The binder, a nanobody, covers a patch of helices and connecting loops on a helix-turn-helix domain protein from Salinibacter ruber. Hydrophobic side chains there lie beside aspartates and an arginine.

Target sequence: MITGPLVPGLLTFLPSPTETMNTDITESSGNVFRDLGFDGGEAESLRVRARLMAPLERFLRKQGITQAEAADGLDTTQARISALMNGKIQAFSIDALINMLDRAGLEVDVNVRPKNT

Starting nanobody: EVQLVESGGGLVQPGGSLRLSCAASGVTGSIQKMGWFRQAPGKGREFVATHEKYLNGGRTNYADSVKGRFTISRDNAGNSVYLQMNSLRAEDTAVYYCLFSVRRSPNTIERVDYWGQGTQVTVSS

Here is the predicted structure of the unmutated complex.
Amino acid sequence: MITGPLVPGLLTFLPSPTETMNTDITESSGNVFRDLGFDGGEAESLRVRARLMAPLERFLRKQGITQAEAADGLDTTQARISALMNGKIQAFSIDALINMLDRAGLEVDVNVRPKNT
Amino acid sequence: EVQLVESGGGLVQPGGSLRLSCAASGVTGSIQKMGWFRQAPGKGREFVATHEKYLNGGRTNYADSVKGRFTISRDNAGNSVYLQMNSLRAEDTAVYYCLFSVRRSPNTIERVDYWGQGTQVTVSS
């Protein structure tokens, strides 16, 4: 009973100093984690992790594979795949996400620019 | 009990070819990496080629000294690994060992390495 569909939920389990949240990640200050009270650097890190996790989650869902199979292919545990599919952003470092994206065959491009103002 | 049996070694002239095979039996769990290493007389064991499991297919890696001459492959069942060795040179003379690295539980990333007994490859005129 360890197989099941991969479940979308990138923002479902955000770390929350406050309970209430808007799950729309496209607006407000441009960083939902800053709106939730995280400091600028931490908020930026969480935003980047969320942006890395979303395409990985969508890609895994398209594979039509079990979480155990995804764990094997990404060189991680089934529990870590479950955390990924449930959007537990704080459970993952940027390094871990990049390694998992690489094993999924996904290339990461990084752009850095001055902040607006 | 996991057993790895290499075959296909032998004596060959420079420029010749050999194909090594390694068959695993008794494997429980997921085979994450397969590979070939070699040990020449008086030297340490050296990396030759690996195939590592990725989500779709895998990633192969080769030592610089064998790139373009050696090709690693595996069967569809994933219990056998092969090394096609072309354009052999005297410096390829060694005992060749296969490696299977296995994750025995989906609840850990710990791997157990299994090594074959070795097969002799001798390149000499």
């Amino acid at each position: 009973m360890i197989t099941g569909p991969l479940v979308p939920g990138l923002l479902t389990f955000l770390p929350s100093p406050t309970e209430t949240m808007n799950t729309d990640i496209t607006e407000s200050s441009g960083n939902v984690f800053r709106d939730l009270g995280f400091d600028g650097g931490e908020a930026e890190s969480l935003r980047v992790r969320a942006r890395l996790m979303a395409p990985l989650e969508r890609f895994l869902r398209k594979q039509g594979i079990t979480q155990a199979e995804a764990a094997d292919g990404l060189d991680t545990t089934q529990a870590r795949i479950s955390a990924l599919m449930n959007g537990k952003i704080q459970a993952f470092s940027i390094d871990a996400l990049i390694n998992m994206l690489d094993r999924a065959g996904l290339e990461v491009d990084v752009n850095v620019r001055p902040k607006n103002t | 009990e996991v057993q790895l049996v290499e075959s296909g070694g032998g004596l060959v002239q420079p420029g010749g070819s050999l194909r090594l095979s390694c068959a695993a039996s008794g494997v429980t769990g997921s085979i994450q990496k397969m590979g070939w290493f070699r040990q020449a007389p008086g030297k340490g064991r050296e990396f030759v080629a690996t195939h590592e499991k990725y989500l779709n297919g895998g990633r192969t890696n080769y030592a610089d000294s064998v790139k373009g001459r050696f090709t690693i492959s595996r069967d569809n069942a994933g219990n056998s690994v092969y090394l096609q060795m072309n354009s052999l040179r005297a410096e390829d003379t060694a005992v060749y060992y296969c490696l299977f690295s296995v994750r025995r539980s989906p609840n850990t990333i710990e791997r157990v390495d299994y090594w074959g007994q070795g097969t002799q490859v001798t390149v000499s005129s």

All structures and binding outcomes here are computed, and none is measured. Numbering is sequential along each chain.

At the start, the binder's CDR1 reaches target Asp72, while CDR2 sits against target Phe59, Ile65, Gly73 and Asp102 to Ala104. CDR3 follows the target from Ala71 to Gln78. Both chains have an Arg103. Each trial mutates the current lead, the best design so far.

## Trial 1: S30E/R59K

S30E/R59K gives a predicted loss of affinity. Binder Ser30 hydrogen-bonds to target Asp72, whereas Glu30 puts a negative charge beside that carboxylate, a likely source of repulsion. Binder Lys59 also loses the arginine's faint contact with target Asp102.

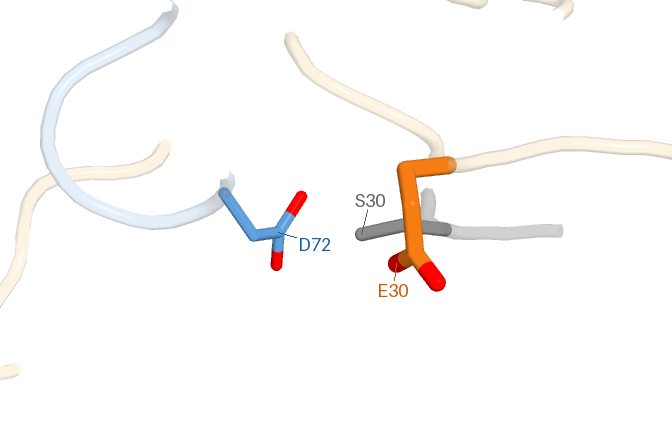
S30E beside target Asp72, with the old side chain gray, the new one orange and target residues blue. In every panel, a dashed line is a polar contact in that particular model; the discussion ignores those that don't recur across predictions.

## Trial 2: R59W/R103F

Given R59W/R103F, the variant is expected to fall far short of the current lead. Binder Arg103 forms a salt bridge with target Asp72 and hydrogen-bonds to the target backbone at Ala71 and Thr76. Phenylalanine can do neither, which probably matters more than replacing the binder's peripheral Arg59, though the variant cannot be placed reliably.

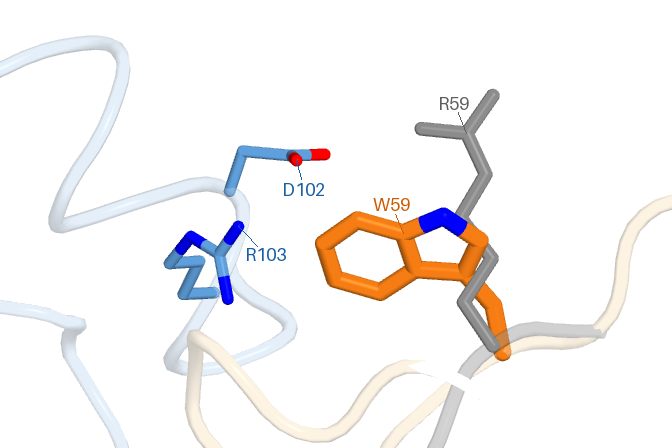
R59W near target Asp102 and Arg103, overlaid on the lead's pose.

## Trial 3: Y54D/L55W/I109V/R111K

Following Y54D/L55W/I109V/R111K, the complex shows impaired predicted binding. Its geometry is uncertain, so only the old contacts offer clues. Binder Tyr54 hydrogen-bonds to target Asp102, which an aspartate could repel. Binder Leu55 nestles among target Phe59, Ile65 and Gly73, where tryptophan may fit awkwardly.

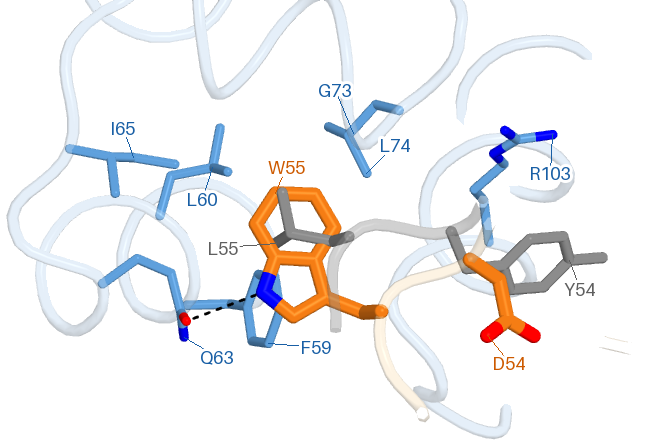
L55W and Y54D with target Phe59, Ile65, Gly73 and Arg103.

## Trial 4: S30K/L55E/R103K/I109L

If S30K/L55E/R103K/I109L is tested, it is predicted to come out far behind the current lead. No dependable structure emerges. Binder Glu55 would bring charge into a hydrophobic site, and Lys103, though still positive, may not reproduce arginine's hydrogen bonds to the target backbone.

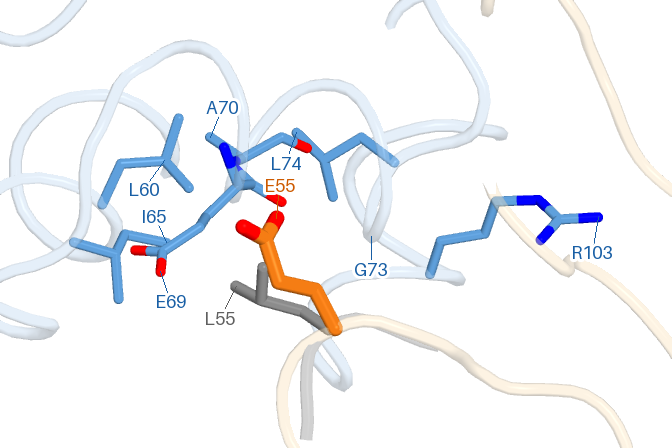
L55E among target Leu60, Ile65 and Leu74, overlaid on the lead's pose.

## Trial 5: Q32H/Y54S

Relative to the current lead, Q32H/Y54S makes an about equivalent binder in the prediction. Binder His32 turns a marginal contact into hydrogen bonds with target Asp72 and rests against Asp75. Binder Ser54 still touches target Arg103 but loses tyrosine's hydrogen bond to Asp102. Gain and loss may cancel, and the starting design remains the lead.

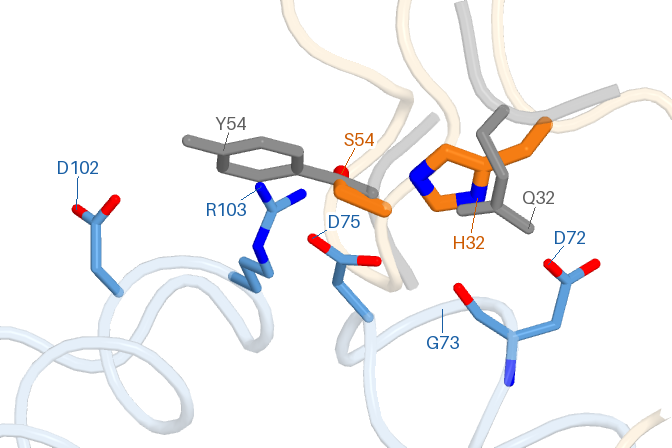
Q32H and Y54S with target Asp72, Asp75, Asp102 and Arg103.

## Trial 6: S30H/Q32Y/K53Y/L55M

S30H/Q32Y/K53Y/L55M lowers the predicted affinity. The binder's larger CDR1 side chains could crowd target Asp72, and flexible methionine may fill the hydrophobic site less well than Leu55. Without a trustworthy structure, the cause stays open.

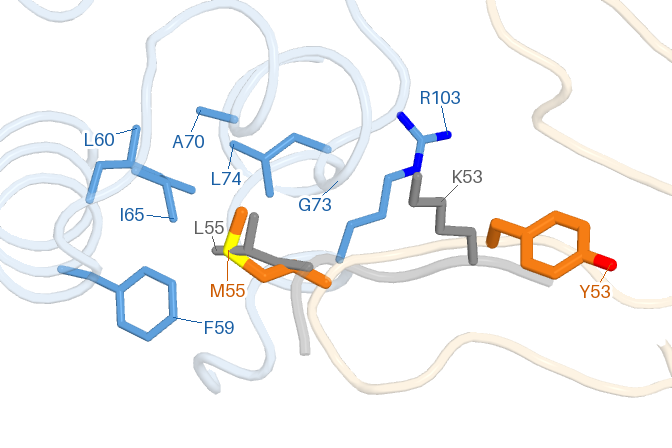
L55M and K53Y with target Phe59, Ile65, Leu74 and Arg103.

## Trial 7: E52T/R111K

Given E52T/R111K, the variant is expected to surpass the current lead. Binder Thr52 gives up glutamate's salt bridge to target Arg103, but removes a negative charge near target Asp75. Binder Lys111 keeps the salt bridge to Asp75 without the old arginine's closeness to target Arg103, and binder Gln32 gains hydrogen bonds to the target. Less repulsion may explain the gain, though neither mutation is isolated. Both are carried forward.

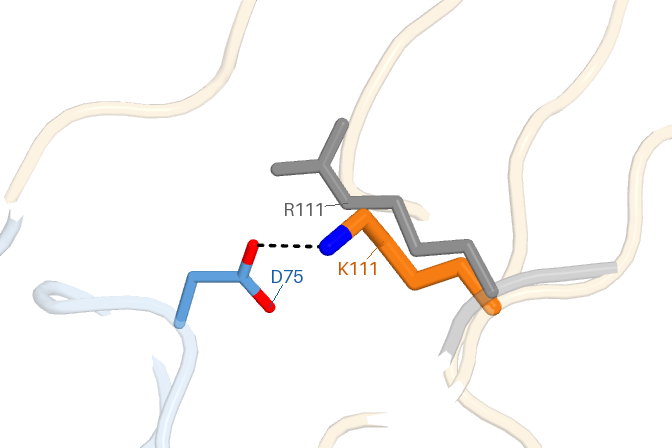
R111K beside target Asp75, with the old binder overlaid on the new pose.

## Trial 8: Y54T/R103F/P106I/N107R

Following Y54T/R103F/P106I/N107R, modelled binding is severely impaired. In the lead, binder Arg103 pairs with target Asp72 and Asp75, while binder Pro106 and Asn107 only graze the surface. The new arrangement is unresolved, but exchanging that arginine for phenylalanine is again the likeliest cause.

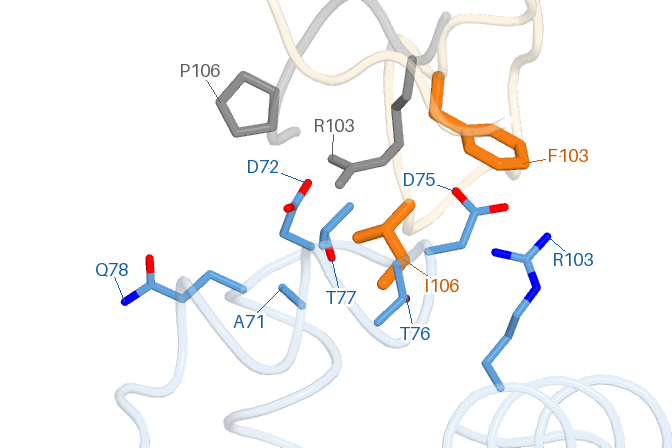
R103F and P106I with target Asp72, Asp75 and Gln78, overlaid on the lead's pose.

## Trial 9: T52S/Y54H/I109R/K111H

T52S/Y54H/I109R/K111H should, by prediction, come out behind the current lead. Binder His111 offers target Asp75 a hydrogen bond in place of lysine's salt bridge, and binder Arg109 brings positive charge near target Arg80. Both plausibly cost affinity. Binder Ser52 has no stable contact, and His54 hydrogen-bonds to the backbone of target Asp102.

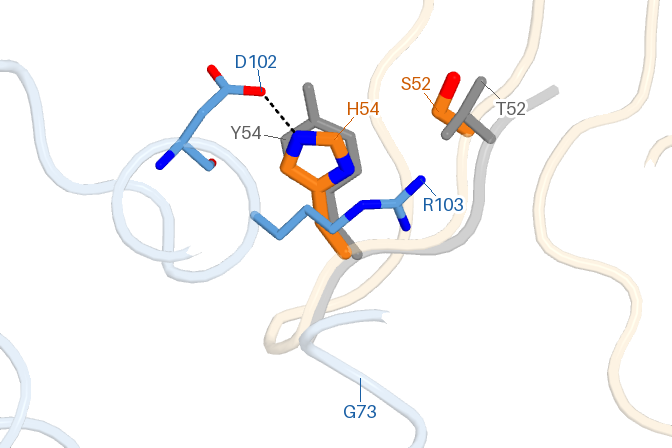
Y54H and T52S with target Gly73, Asp102 and Arg103.

## Trial 10: L55E/K111Y

Relative to the current lead, L55E/K111Y makes a far poorer predicted binder. The complex cannot be modelled with confidence, but the chemistry suggests why it suffers. Binder Glu55 is ill suited to the nonpolar surface of target Phe59 and Ile65, and neutral Tyr111 cannot keep the salt bridge to target Asp75.

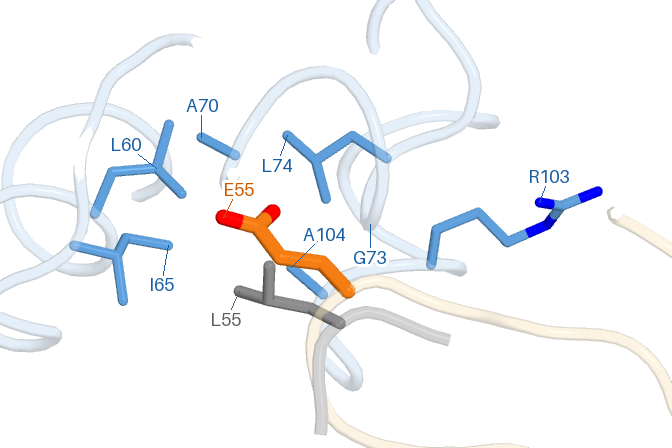
L55E among target Ile65, Leu74 and Ala104, overlaid on the lead's pose.

## Trial 11: T52E/N56V

T52E/N56V gives a predicted gain in affinity. Where binder Asn56 hydrogen-bonds to target Gln63, Val56 lies against target Phe59, Ala104 and Gly105 and makes a main-chain hydrogen bond with target Arg103. A small hydrophobic side chain seems to suit this spot. Binder Glu52 returns, restoring both its salt bridge to target Arg103 and its closeness to Asp75, so the credit cannot be divided. The lead now differs from the start by N56V/R111K.

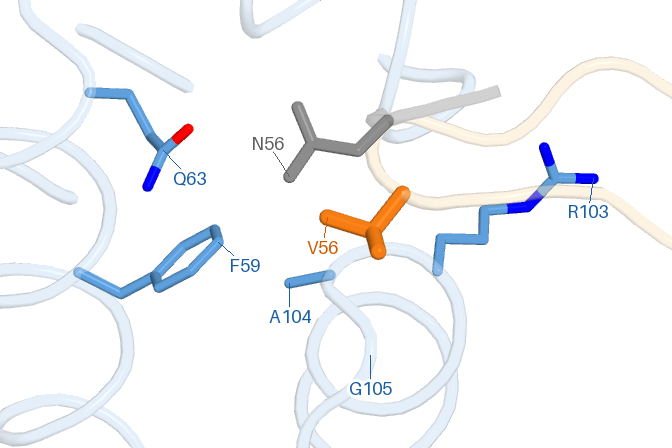
N56V with target Phe59, Gln63, Arg103, Ala104 and Gly105.

## Trial 12: L55Y/I109R

Given L55Y/I109R, binding is expected to fall far below the current lead's. Binder Leu55 fits against target Ile65, Gly73 and Leu74, with its backbone bonded to target Gly73 and Arg103. Tyrosine may be too large to preserve this, and binder Arg109 could again approach target Arg80. Neither idea can be checked, as the variant's placement is uncertain.

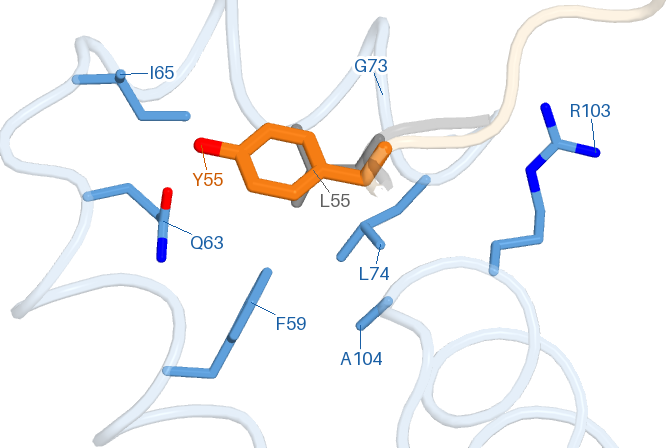
L55Y among target Phe59, Ile65, Gly73 and Leu74.

## Trial 13: Q32R/L55Y

Following Q32R/L55Y, the complex shows greatly impaired computed binding. Arginine replaces binder Gln32, which hydrogen-bonds to target Asp72, but no reliable structure shows the consequence. Tyr55 now accompanies large losses with different partner mutations, making it the stronger suspect.

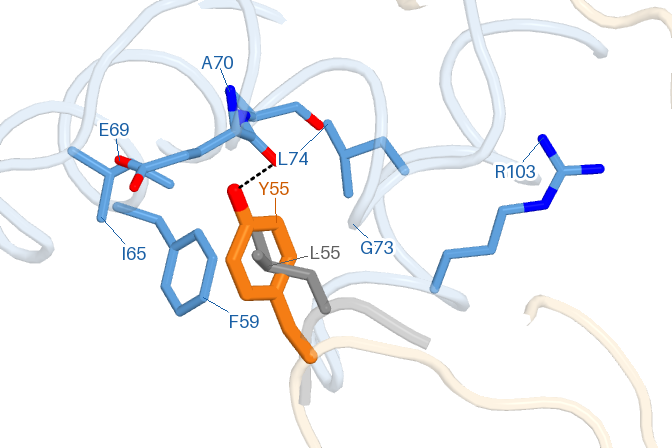
L55Y with target Ile65, Glu69, Ala70 and Leu74.

## Trial 14: L55W/I109N

If tested, L55W/I109N is expected to land far behind the current lead. Binder Trp55 touches more of the target than leucine does, including Phe59, Leu60 and Ala70, yet loses the backbone bond to Gly73. Neighbouring binder Val56 loses its hold on target Phe59, Ala104 and Arg103, and Asn109 lacks isoleucine's contact with target Thr76. The bulky ring appears to gain contacts at the expense of the loop's fit.

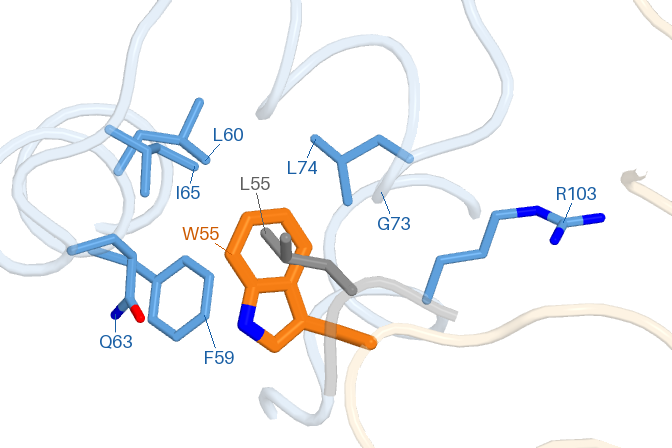
L55W among target Phe59, Leu60, Ile65 and Gly73.

## Trial 15: S30N/L55I/V56I/P106S

Relative to the current lead, S30N/L55I/V56I/P106S makes a much poorer binder in the model. Binder Ile55 and Ile56 keep hydrophobic contacts but lose the backbone bonds to target Gly73 and Arg103, suggesting that shape matters even in conservative swaps. Binder Asn30 loses serine's hydrogen bond to target Asp72, while Ser106 adds one to target Gln78.

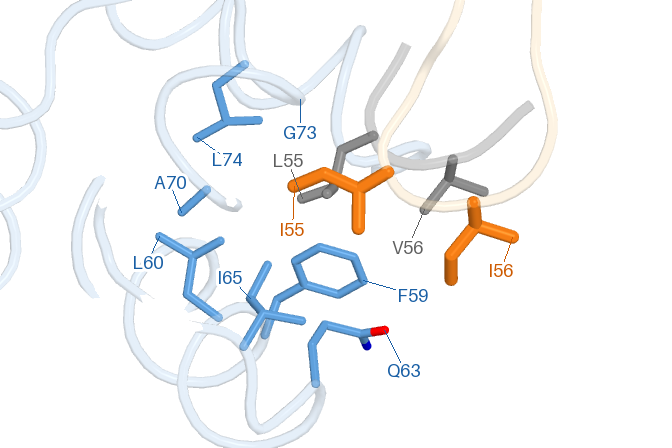
L55I and V56I with target Phe59, Ile65, Gly73 and Leu74.

## Trial 16: Q32K/Y54F/P106T/I109T

Q32K/Y54F/P106T/I109T raises the predicted affinity. Binder Lys32 forms a salt bridge with target Asp72, where glutamine offers only a hydrogen bond. Binder Thr106 retains proline's contacts and adds a hydrogen bond to target Gln78, while Phe54 and Thr109 stay against target Arg103 and Thr76, respectively. Elsewhere, binder Arg59 and Arg103 gain salt bridges to target Asp102 and Asp75, as binder Lys53 loses its bonds to target Asp72 and Arg103. Better polar pairing may explain the result, and all four mutations are kept.

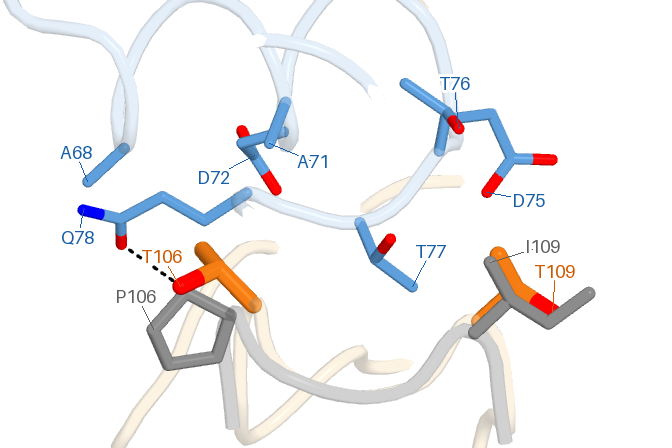
P106T and I109T with target Ala68, Thr76, Thr77 and Gln78.

## What the predictions favor

The best design overall is that of trial 16. It carries Q32K/Y54F/N56V/P106T/I109T/R111K and is predicted to bind far better than the start, with a confidently modelled interface.

Final nanobody: EVQLVESGGGLVQPGGSLRLSCAASGVTGSIKKMGWFRQAPGKGREFVATHEKFLVGGRTNYADSVKGRFTISRDNAGNSVYLQMNSLRAEDTAVYYCLFSVRRSTNTTEKVDYWGQGTQVTVSS

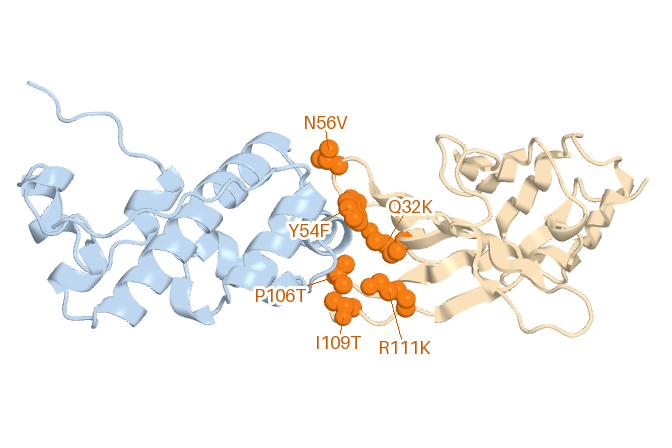
The final complex, with the target pale blue, the binder pale orange and side chains that differ from the start as orange spheres.

Since no mutation is tried alone, preferences at single positions are inferences. The predictions favor compact hydrophobic residues in CDR2: binder Leu55 and Val56 cover target Phe59, Ile65 and Leu74 while their backbones bond to the target's. Beside them, binder Glu52 and an aromatic residue at 54 meet target Arg103, although serine at 54 is tolerated alongside His32.

Around target Asp72 and Asp75, they favor positive charges and hydrogen-bond donors, supplied by binder Lys32, Arg103, Lys111 and Ser30. Threonines at binder positions 106 and 109 suit the edge at target Gln78 and Thr76.

They disfavor replacing binder Leu55 or Arg103, as every variant that does so loses ground. They also argue against an acid at binder position 30, an arginine at 109, a neutral residue at 111, and extra hydrophobic contact that costs CDR2 its backbone hydrogen bonds.